Interviewer: The target is a peptidyl-prolyl cis-trans isomerase from Bacteroidota: MKKLLGLLSLVSISFVSFAQTQAEKDDAILQKYFAEHKIKATKTPSGLYYVINQKGSGDNAKAGQNVTVNYTGKLLDGKPFDSNVDPQFNHVQPFSFTLGNHQVISGWDEGIAHYNKGAKGTLYVPSTLGYGPQARGPLPANAIMIFDVELVDAK

The starting nanobody, numbered sequentially along its chain, is: QVQLVESGGGLVQAGDSLRLACAASGITSSLLGMGWFRQAPGKEREYIARINVSDGATYYADSVKGRYTISRDNAKNTAYLQMNSLKPEDTANYYCAAFKPSDGGFFPKLTVYWGQGTQVTVSS

The two are predicted to dock like this:
Amino acid sequence: MKKLLGLLSLVSISFVSFAQTQAEKDDAILQKYFAEHKIKATKTPSGLYYVINQKGSGDNAKAGQNVTVNYTGKLLDGKPFDSNVDPQFNHVQPFSFTLGNHQVISGWDEGIAHYNKGAKGTLYVPSTLGYGPQARGPLPANAIMIFDVELVDAK
Amino acid sequence: QVQLVESGGGLVQAGDSLRLACAASGITSSLLGMGWFRQAPGKEREYIARINVSDGATYYADSVKGRYTISRDNAKNTAYLQMNSLKPEDTANYYCAAFKPSDGGFFPKLTVYWGQGTQVTVSS
Repeated sequence: MKKLLGLLSLVSISFVSFAQTQAEKDDAILQKYFAEHKIKATKTPSGLYYVINQKGSGDNAKAGQNVTVNYTGKLLDGKPFDSNVDPQFNHVQPFSFTLGNHQVISGWDEGIAHYNKGAKGTLYVPSTLGYGPQARGPLPANAIMIFDVELVDAK
Repeated sequence: QVQLVESGGGLVQAGDSLRLACAASGITSSLLGMGWFRQAPGKEREYIARINVSDGATYYADSVKGRYTISRDNAKNTAYLQMNSLKPEDTANYYCAAFKPSDGGFFPKLTVYWGQGTQVTVSS
């Protein structure tokens, strides 16, 4: 008895494929995360995503200004790893820096510029705009970070 | 903890090219990136370019995009800035920077290490 199985093309197809960059991997993970959580985020050319949850007033923060930011940082599973407003992290205090002066991870230097004074938002920071392949405490290698932020002041 | 030594500055004419180098030494195992800034007389310090240590991705300020190229020797913790088509407006003290995660508890924060600067003067 001859069996001609019209295989559903489950046969492995060998391709010459191009290695996916870490930025592309992170973006795919974030796209899936947004679909699962029904999140509508704005993508920037760098691969950063942001949401404006509450508008503030006046112009957006600009490079060169001293900004003061309240934040909570969490991983994609929702576990917080740092906050300057949650007492469990033992540094409830103002956090200020000069915007665009590389005093913070790249995702923040770009991301905070999308907010005006009093705004609240969320930054979805791919690992390439954070710590890259370097693990840091509770953050794994290639961590994608979520920051809930409030721009308290910009001057 | 990180020491940066710039070299390659000098006096050149408009249209010339110049290559700066910055060697990083000390505790360099956690560097996220290296970069270049400049400060012209009477001006604020200006970001120029950055290169990531891990993946070699490069970033440029609009003022120099297309004329400047940052690169890194993977083995030496040395960043290079190739500057082409130089203009008198590029005259400045050029500073190397190196970026590390901050030792403090604020995860977004970086520590920035600075070199002493190397002067570039472009005559017309």

Designer: Every structure and outcome here is computed by prediction, and none is measured.

Interviewer: The first round makes S54R in the binder's CDR2, with F106L and L110F in CDR3. What happens?

Designer: They are predicted to be very harmful, leaving no reliable pose. Originally, S54 touches target P133, F106 lies against target Y71, H91, Q93 and F95, and L110 rests on target Q103, V104 and I105. Any of the three replacements could be responsible.

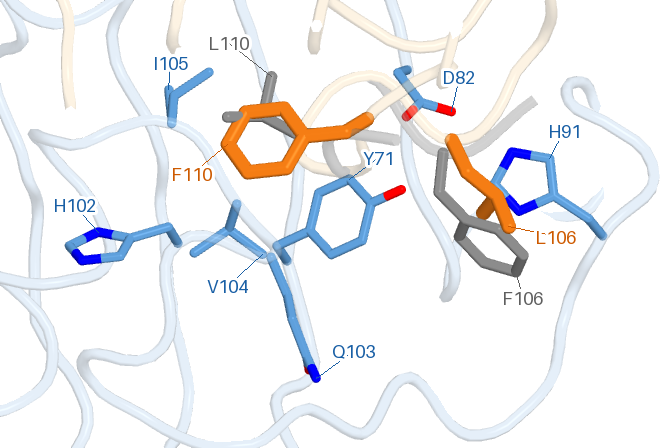
L110F and F106L near target Y71, H91 and Q103 to I105, with old side chains gray, new ones orange and target residues blue. Here and below, any dashes link polar atoms that lie close in one sampled model; some don't hold up in repeat predictions, and the text doesn't count them.

Interviewer: What about R50L in CDR2 and P108L in CDR3?

Designer: The modelled interface deteriorates sharply. Leucine keeps proline's contacts in the target's aromatic pocket of Y71, F95, W108 and F147, and adds others. But binder position 50 trades a hydrogen bond to target S106 for a faint touch on target H102, so losing a polar group may be the cost.

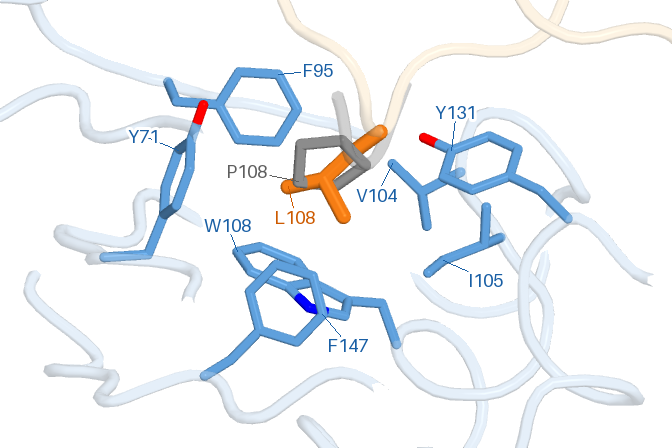
P108L among target Y71, F95, W108 and F147.

Interviewer: And L32K in CDR1 with F107P in CDR3?

Designer: These are predicted to weaken binding greatly, and the binder cannot be placed with confidence. L32 normally touches target Y131, while F107 nestles among target F81, D82, R136, P138 and L139. Proline lacks both the aromatic ring and a backbone hydrogen-bond donor, which plausibly matters.

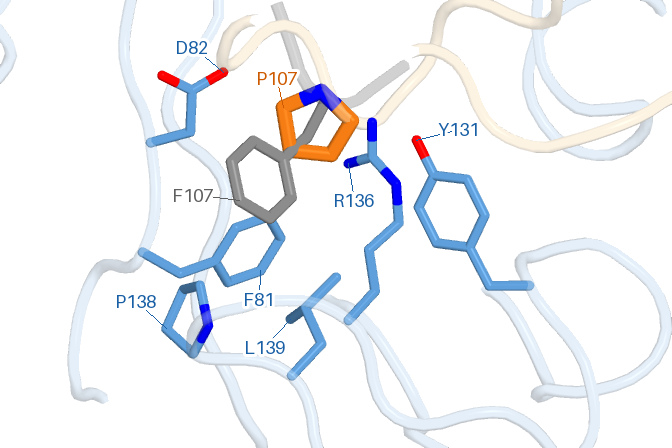
F107P beside target F81, D82, R136 and L139.

Interviewer: How do F99W and L110G, both in CDR3, fare?

Designer: The pair is predicted to be very harmful, again with no dependable pose. F99 ordinarily touches target H102. Glycine removes the side chain covering target V104 and I105 and may loosen the loop, though its effect isn't isolated.

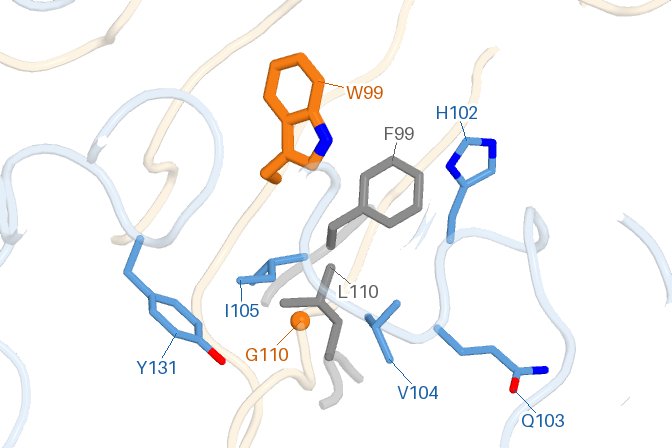
L110G and F99W near target H102, V104 and I105.

Interviewer: Next come L32R, F99D and F106D.

Designer: The modelled interface deteriorates. R32 keeps target Y131 and reaches Q134. D99 hydrogen-bonds to target H102, and D106 to target Y71 and H91. However, D106 sits near the target's negative D82, and repulsion or the lost aromatic rings may outweigh those bonds.

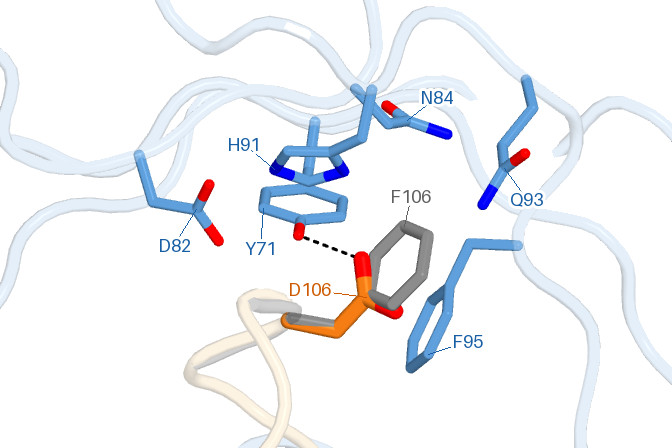
F106D near target Y71, D82, H91 and F95.

Interviewer: What do S54T and the CDR3 replacement S102L do?

Designer: They are predicted to be harmless but bring no real gain, so the baseline stands. Binder position 54 moves from target P133 to T128 and G132. Binder position 102 keeps its hydrogen bond to target R136, which uses the backbone and so needs no serine.

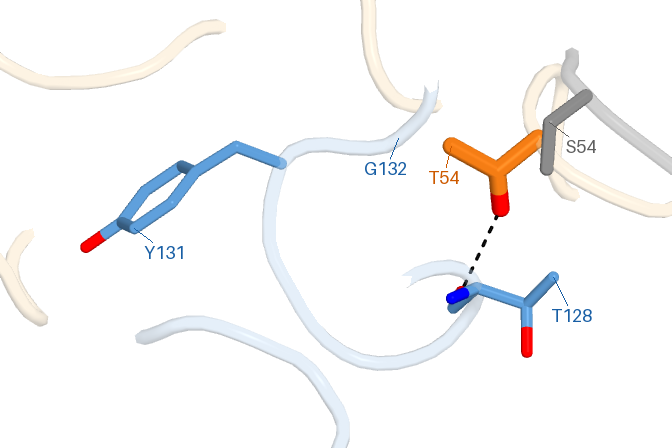
S54T near target T128 and G132, with the old binder laid onto the new pose.

Interviewer: What if F99W is paired with P108M?

Designer: The modelled interface improves, and both join the baseline. W99 still touches target H102. M108 retains the aromatic pocket and gains a backbone hydrogen bond to target Y131. Leucine made that bond too, so flexible methionine may simply fit better, but the two replacements share the credit.

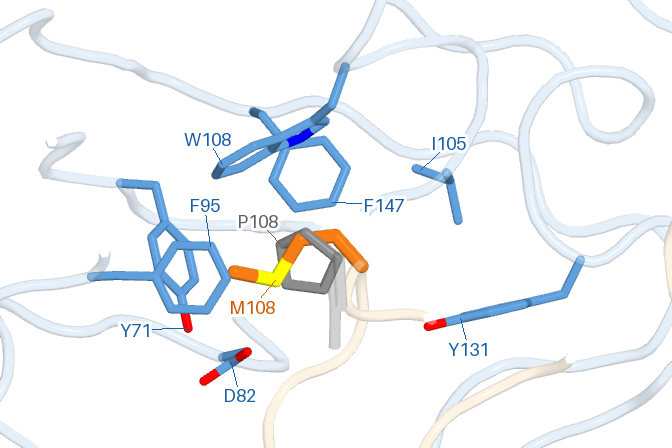
P108M among target Y71, F95, W108, Y131 and F147.

Interviewer: And R50E alone?

Designer: It is predicted to strengthen binding and is carried forward. The side chain's hydrogen bond switches from target S106 to target H102. A carboxylate probably suits that histidine, offering a polar partner that leucine could not.

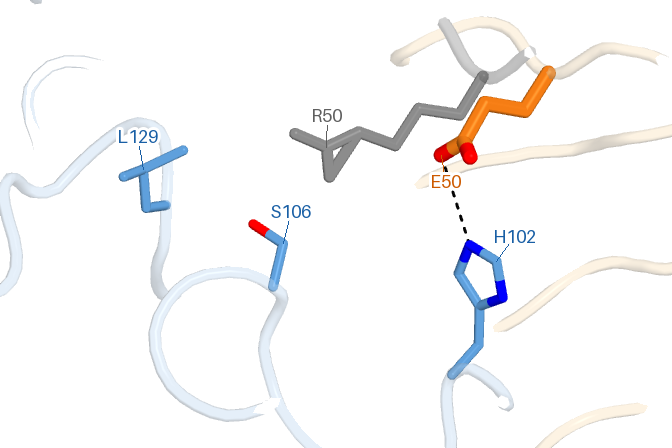
R50E near target H102 and S106.

Interviewer: How about L110I?

Designer: The modelled interface deteriorates severely. Isoleucine keeps the backbone bond with target Q103 and the contacts from target H102 to I105, but loses target Y131. Binder M108 also slips off target F147. Branching nearer the backbone may shift the loop in this setting.

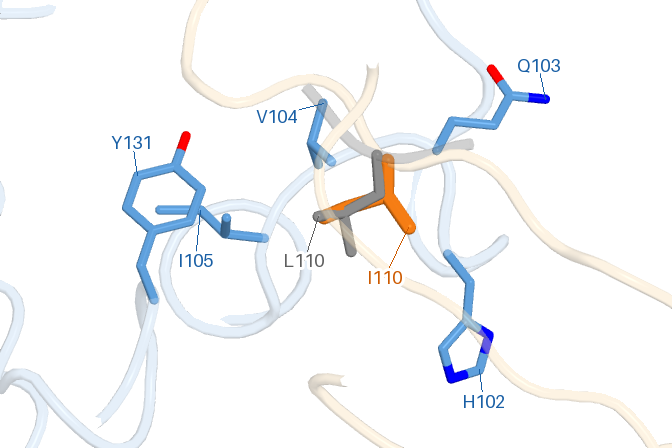
L110I beside target H102 to I105 and Y131.

Interviewer: What follows from S102N and V112G in CDR3?

Designer: They are predicted to weaken binding substantially. The pose shifts, with binder N102 losing the bond to target R136 and only grazing target Q93. G112 gives up valine's contact with target H102, and E50's bond to that histidine disappears too.

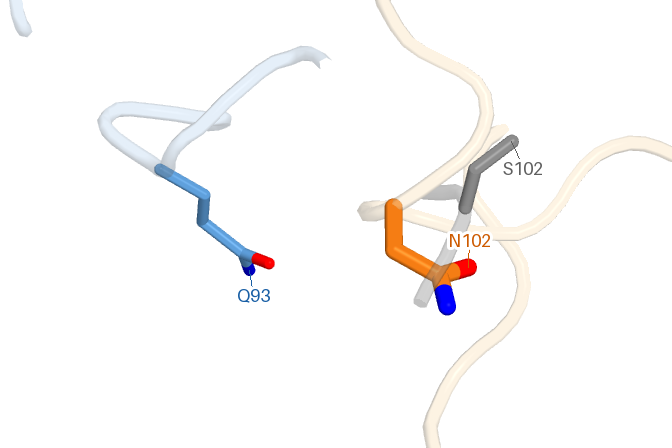
S102N near target Q93, with the old binder laid onto the new pose.

Interviewer: And S30L in CDR1 with M108G?

Designer: That combination is predicted to be very harmful. L30 touches target Q134 in place of a backbone bond. G108 keeps its backbone bonds to target I105 and Y131 but empties the aromatic pocket, the likelier cause.

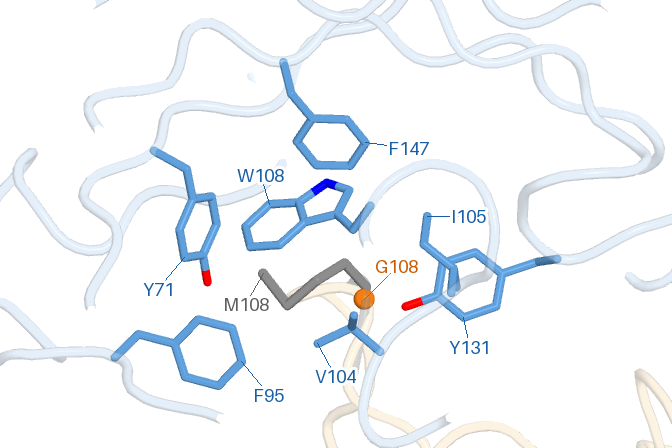
M108G among target Y71, F95, W108 and F147.

Interviewer: Now take M108I, L110Y and V112T.

Designer: The modelled interface deteriorates drastically, and no credible pose emerges. These positions normally cover the pocket, target V104 and I105, and target H102. Altered shape or added hydroxyls might disrupt that hydrophobic fit.

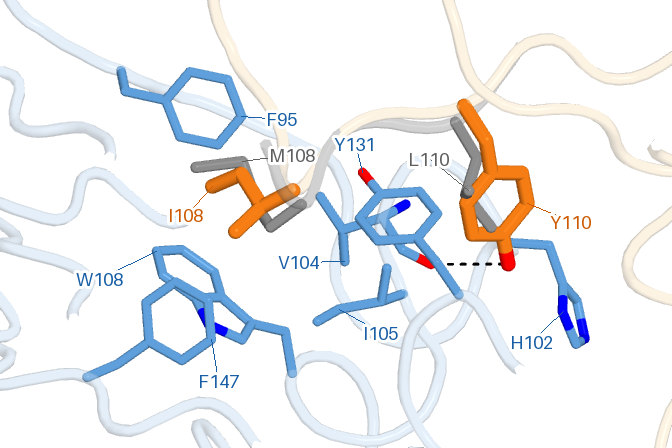
M108I and L110Y near target F95, V104, I105 and W108.

Interviewer: What about P101I, K109S and L110E, all in CDR3?

Designer: They are predicted to weaken binding greatly, leaving the placement uncertain. In the baseline, P101 touches target Y131 and R136, and K109 lies along target F95. Glutamate would bring a charge to hydrophobic target V104 and I105, one possible cause among several.

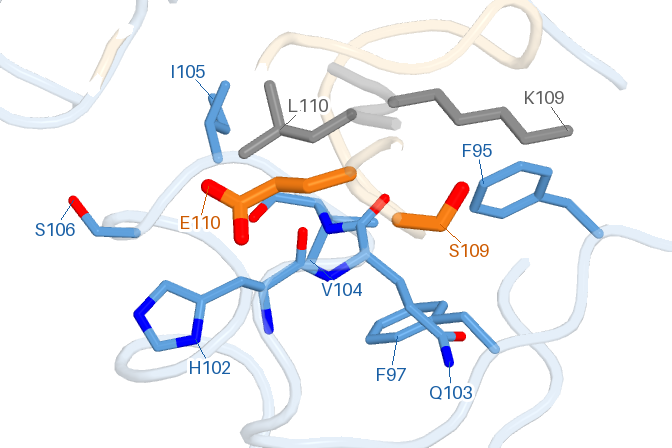
L110E and K109S near target F95, V104 and I105, with the variant laid onto the earlier design's pose.

Interviewer: And K109R by itself?

Designer: It is predicted to be harmful. Arginine stays against target F95 and bonds to the backbone of target S96, but its own backbone bond to target Y131 goes, as does L110's contact there. That exchange appears unfavorable.

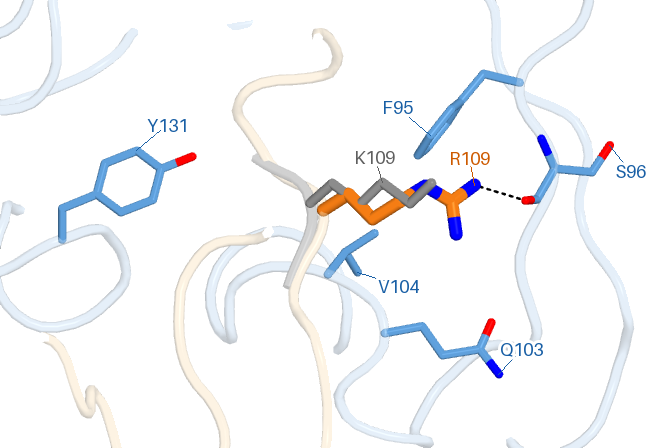
K109R near target F95, S96 and Y131.

Interviewer: What happens with F106Y, L110I and V112I together?

Designer: The modelled interface improves, and all three enter the baseline. Y106 keeps target H91 and F95, adding a hydrogen bond to target Q93 and a backbone bond to target Y131. I112 retains target H102, while I110 again loses target Y131. Since L110I alone was predicted to be very harmful, its companions presumably compensate or change its fit.

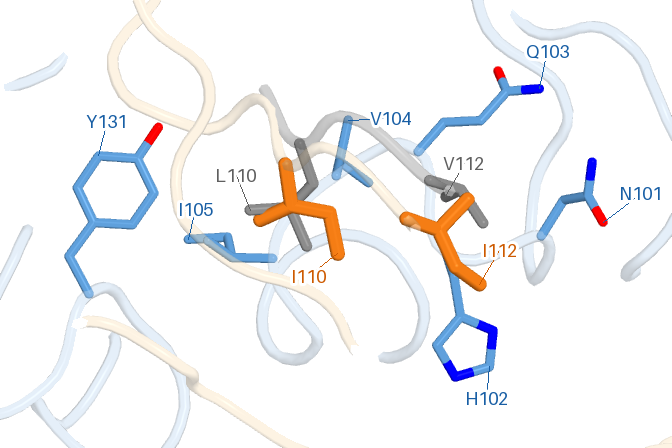
L110I and V112I near target H102 to I105 and Y131.

Interviewer: How does I112S fare?

Designer: It is predicted to weaken binding. Serine swaps nonpolar contact with target H102 for a hydrogen bond to that residue's backbone, and Y106 loses its bond to target Y131. Hydrophobic bulk seems more useful here.

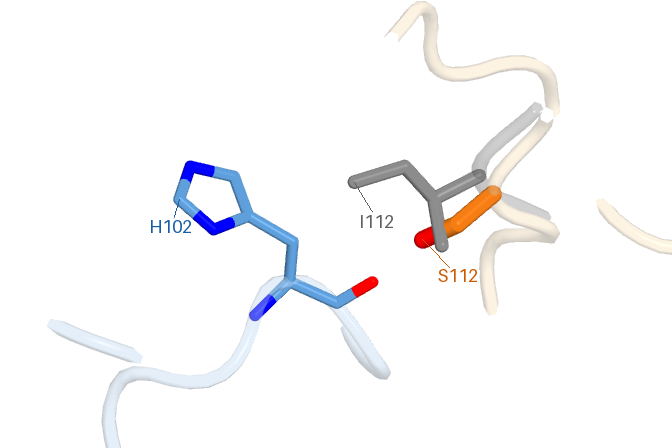
I112S beside target H102.

Interviewer: And restoring the starting residues with M108P and I110L?

Designer: The modelled interface deteriorates. L110 makes the same contacts as isoleucine, but proline loses those with target F95 and V104 and the backbone bond to target Y131. That points to position 108, without isolating it.

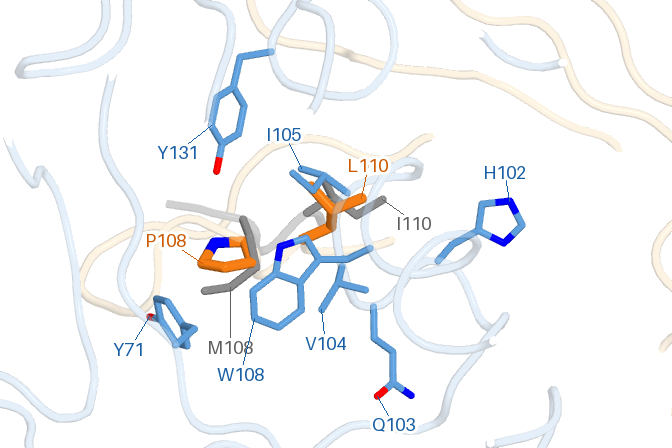
M108P and I110L near target Y71, V104, W108 and Y131.

Interviewer: What about L32I, F107L and the CDR2 replacement D55A?

Designer: They are predicted to be very harmful. I32 still touches target Y131, and A55 still touches target T128. L107 keeps most of phenylalanine's contacts but loses target Y131, as does Y106. The missing ring may matter, though such modest changes don't fully explain the drop.

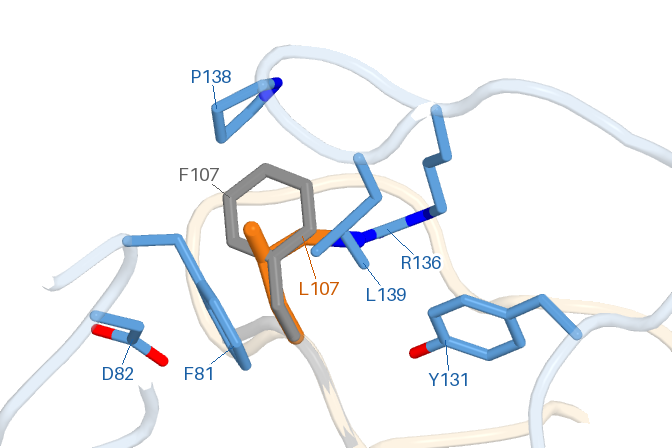
F107L among target F81, D82, Y131, R136 and L139.

Interviewer: Which design comes out best overall?

Designer: The one carrying R50E, F99W, F106Y, P108M, L110I and V112I. Its modelled interface is confident and greatly improved over the start: QVQLVESGGGLVQAGDSLRLACAASGITSSLLGMGWFRQAPGKEREYIAEINVSDGATYYADSVKGRYTISRDNAKNTAYLQMNSLKPEDTANYYCAAWKPSDGGYFMKITIYWGQGTQVTVSS

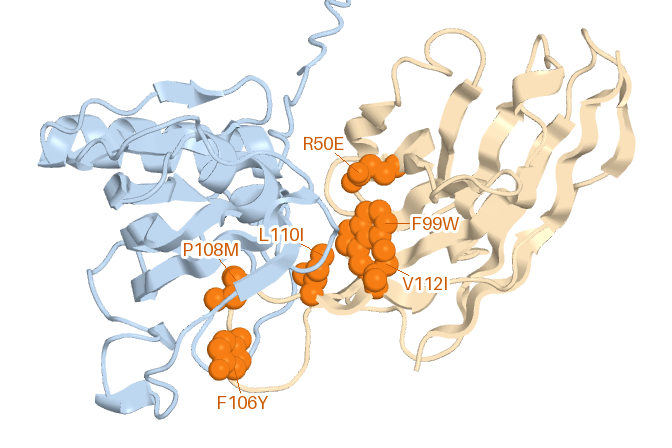
The final complex, with the target pale blue, the binder pale orange and side chains that differ from the start as orange spheres.

Interviewer: So what does this target want from a binder?

Designer: The predictions favor an interface carried by CDR3. They favor methionine at binder position 108, filling the target's aromatic pocket, phenylalanine at 107 against target F81 and L139, and tyrosine at 106 beside target H91, Q93 and F95. Lysine is preferred to arginine at 109. Position 110 suits an aliphatic side chain over target V104 and I105, with isoleucine favored only alongside Y106 and I112. Around target H102, the preference is for binder E50, W99 and a hydrophobic residue at 112. Backbone bonds to target D82, Q103, I105 and Y131 appear worth preserving.

The predictions argue against emptying the pocket, removing the ring at binder position 107, placing an acid near target D82, or putting glycine, charged or aromatic residues at 110, although those warnings come from combined replacements. An extra hydrogen bond often fails to repay a lost hydrophobic contact.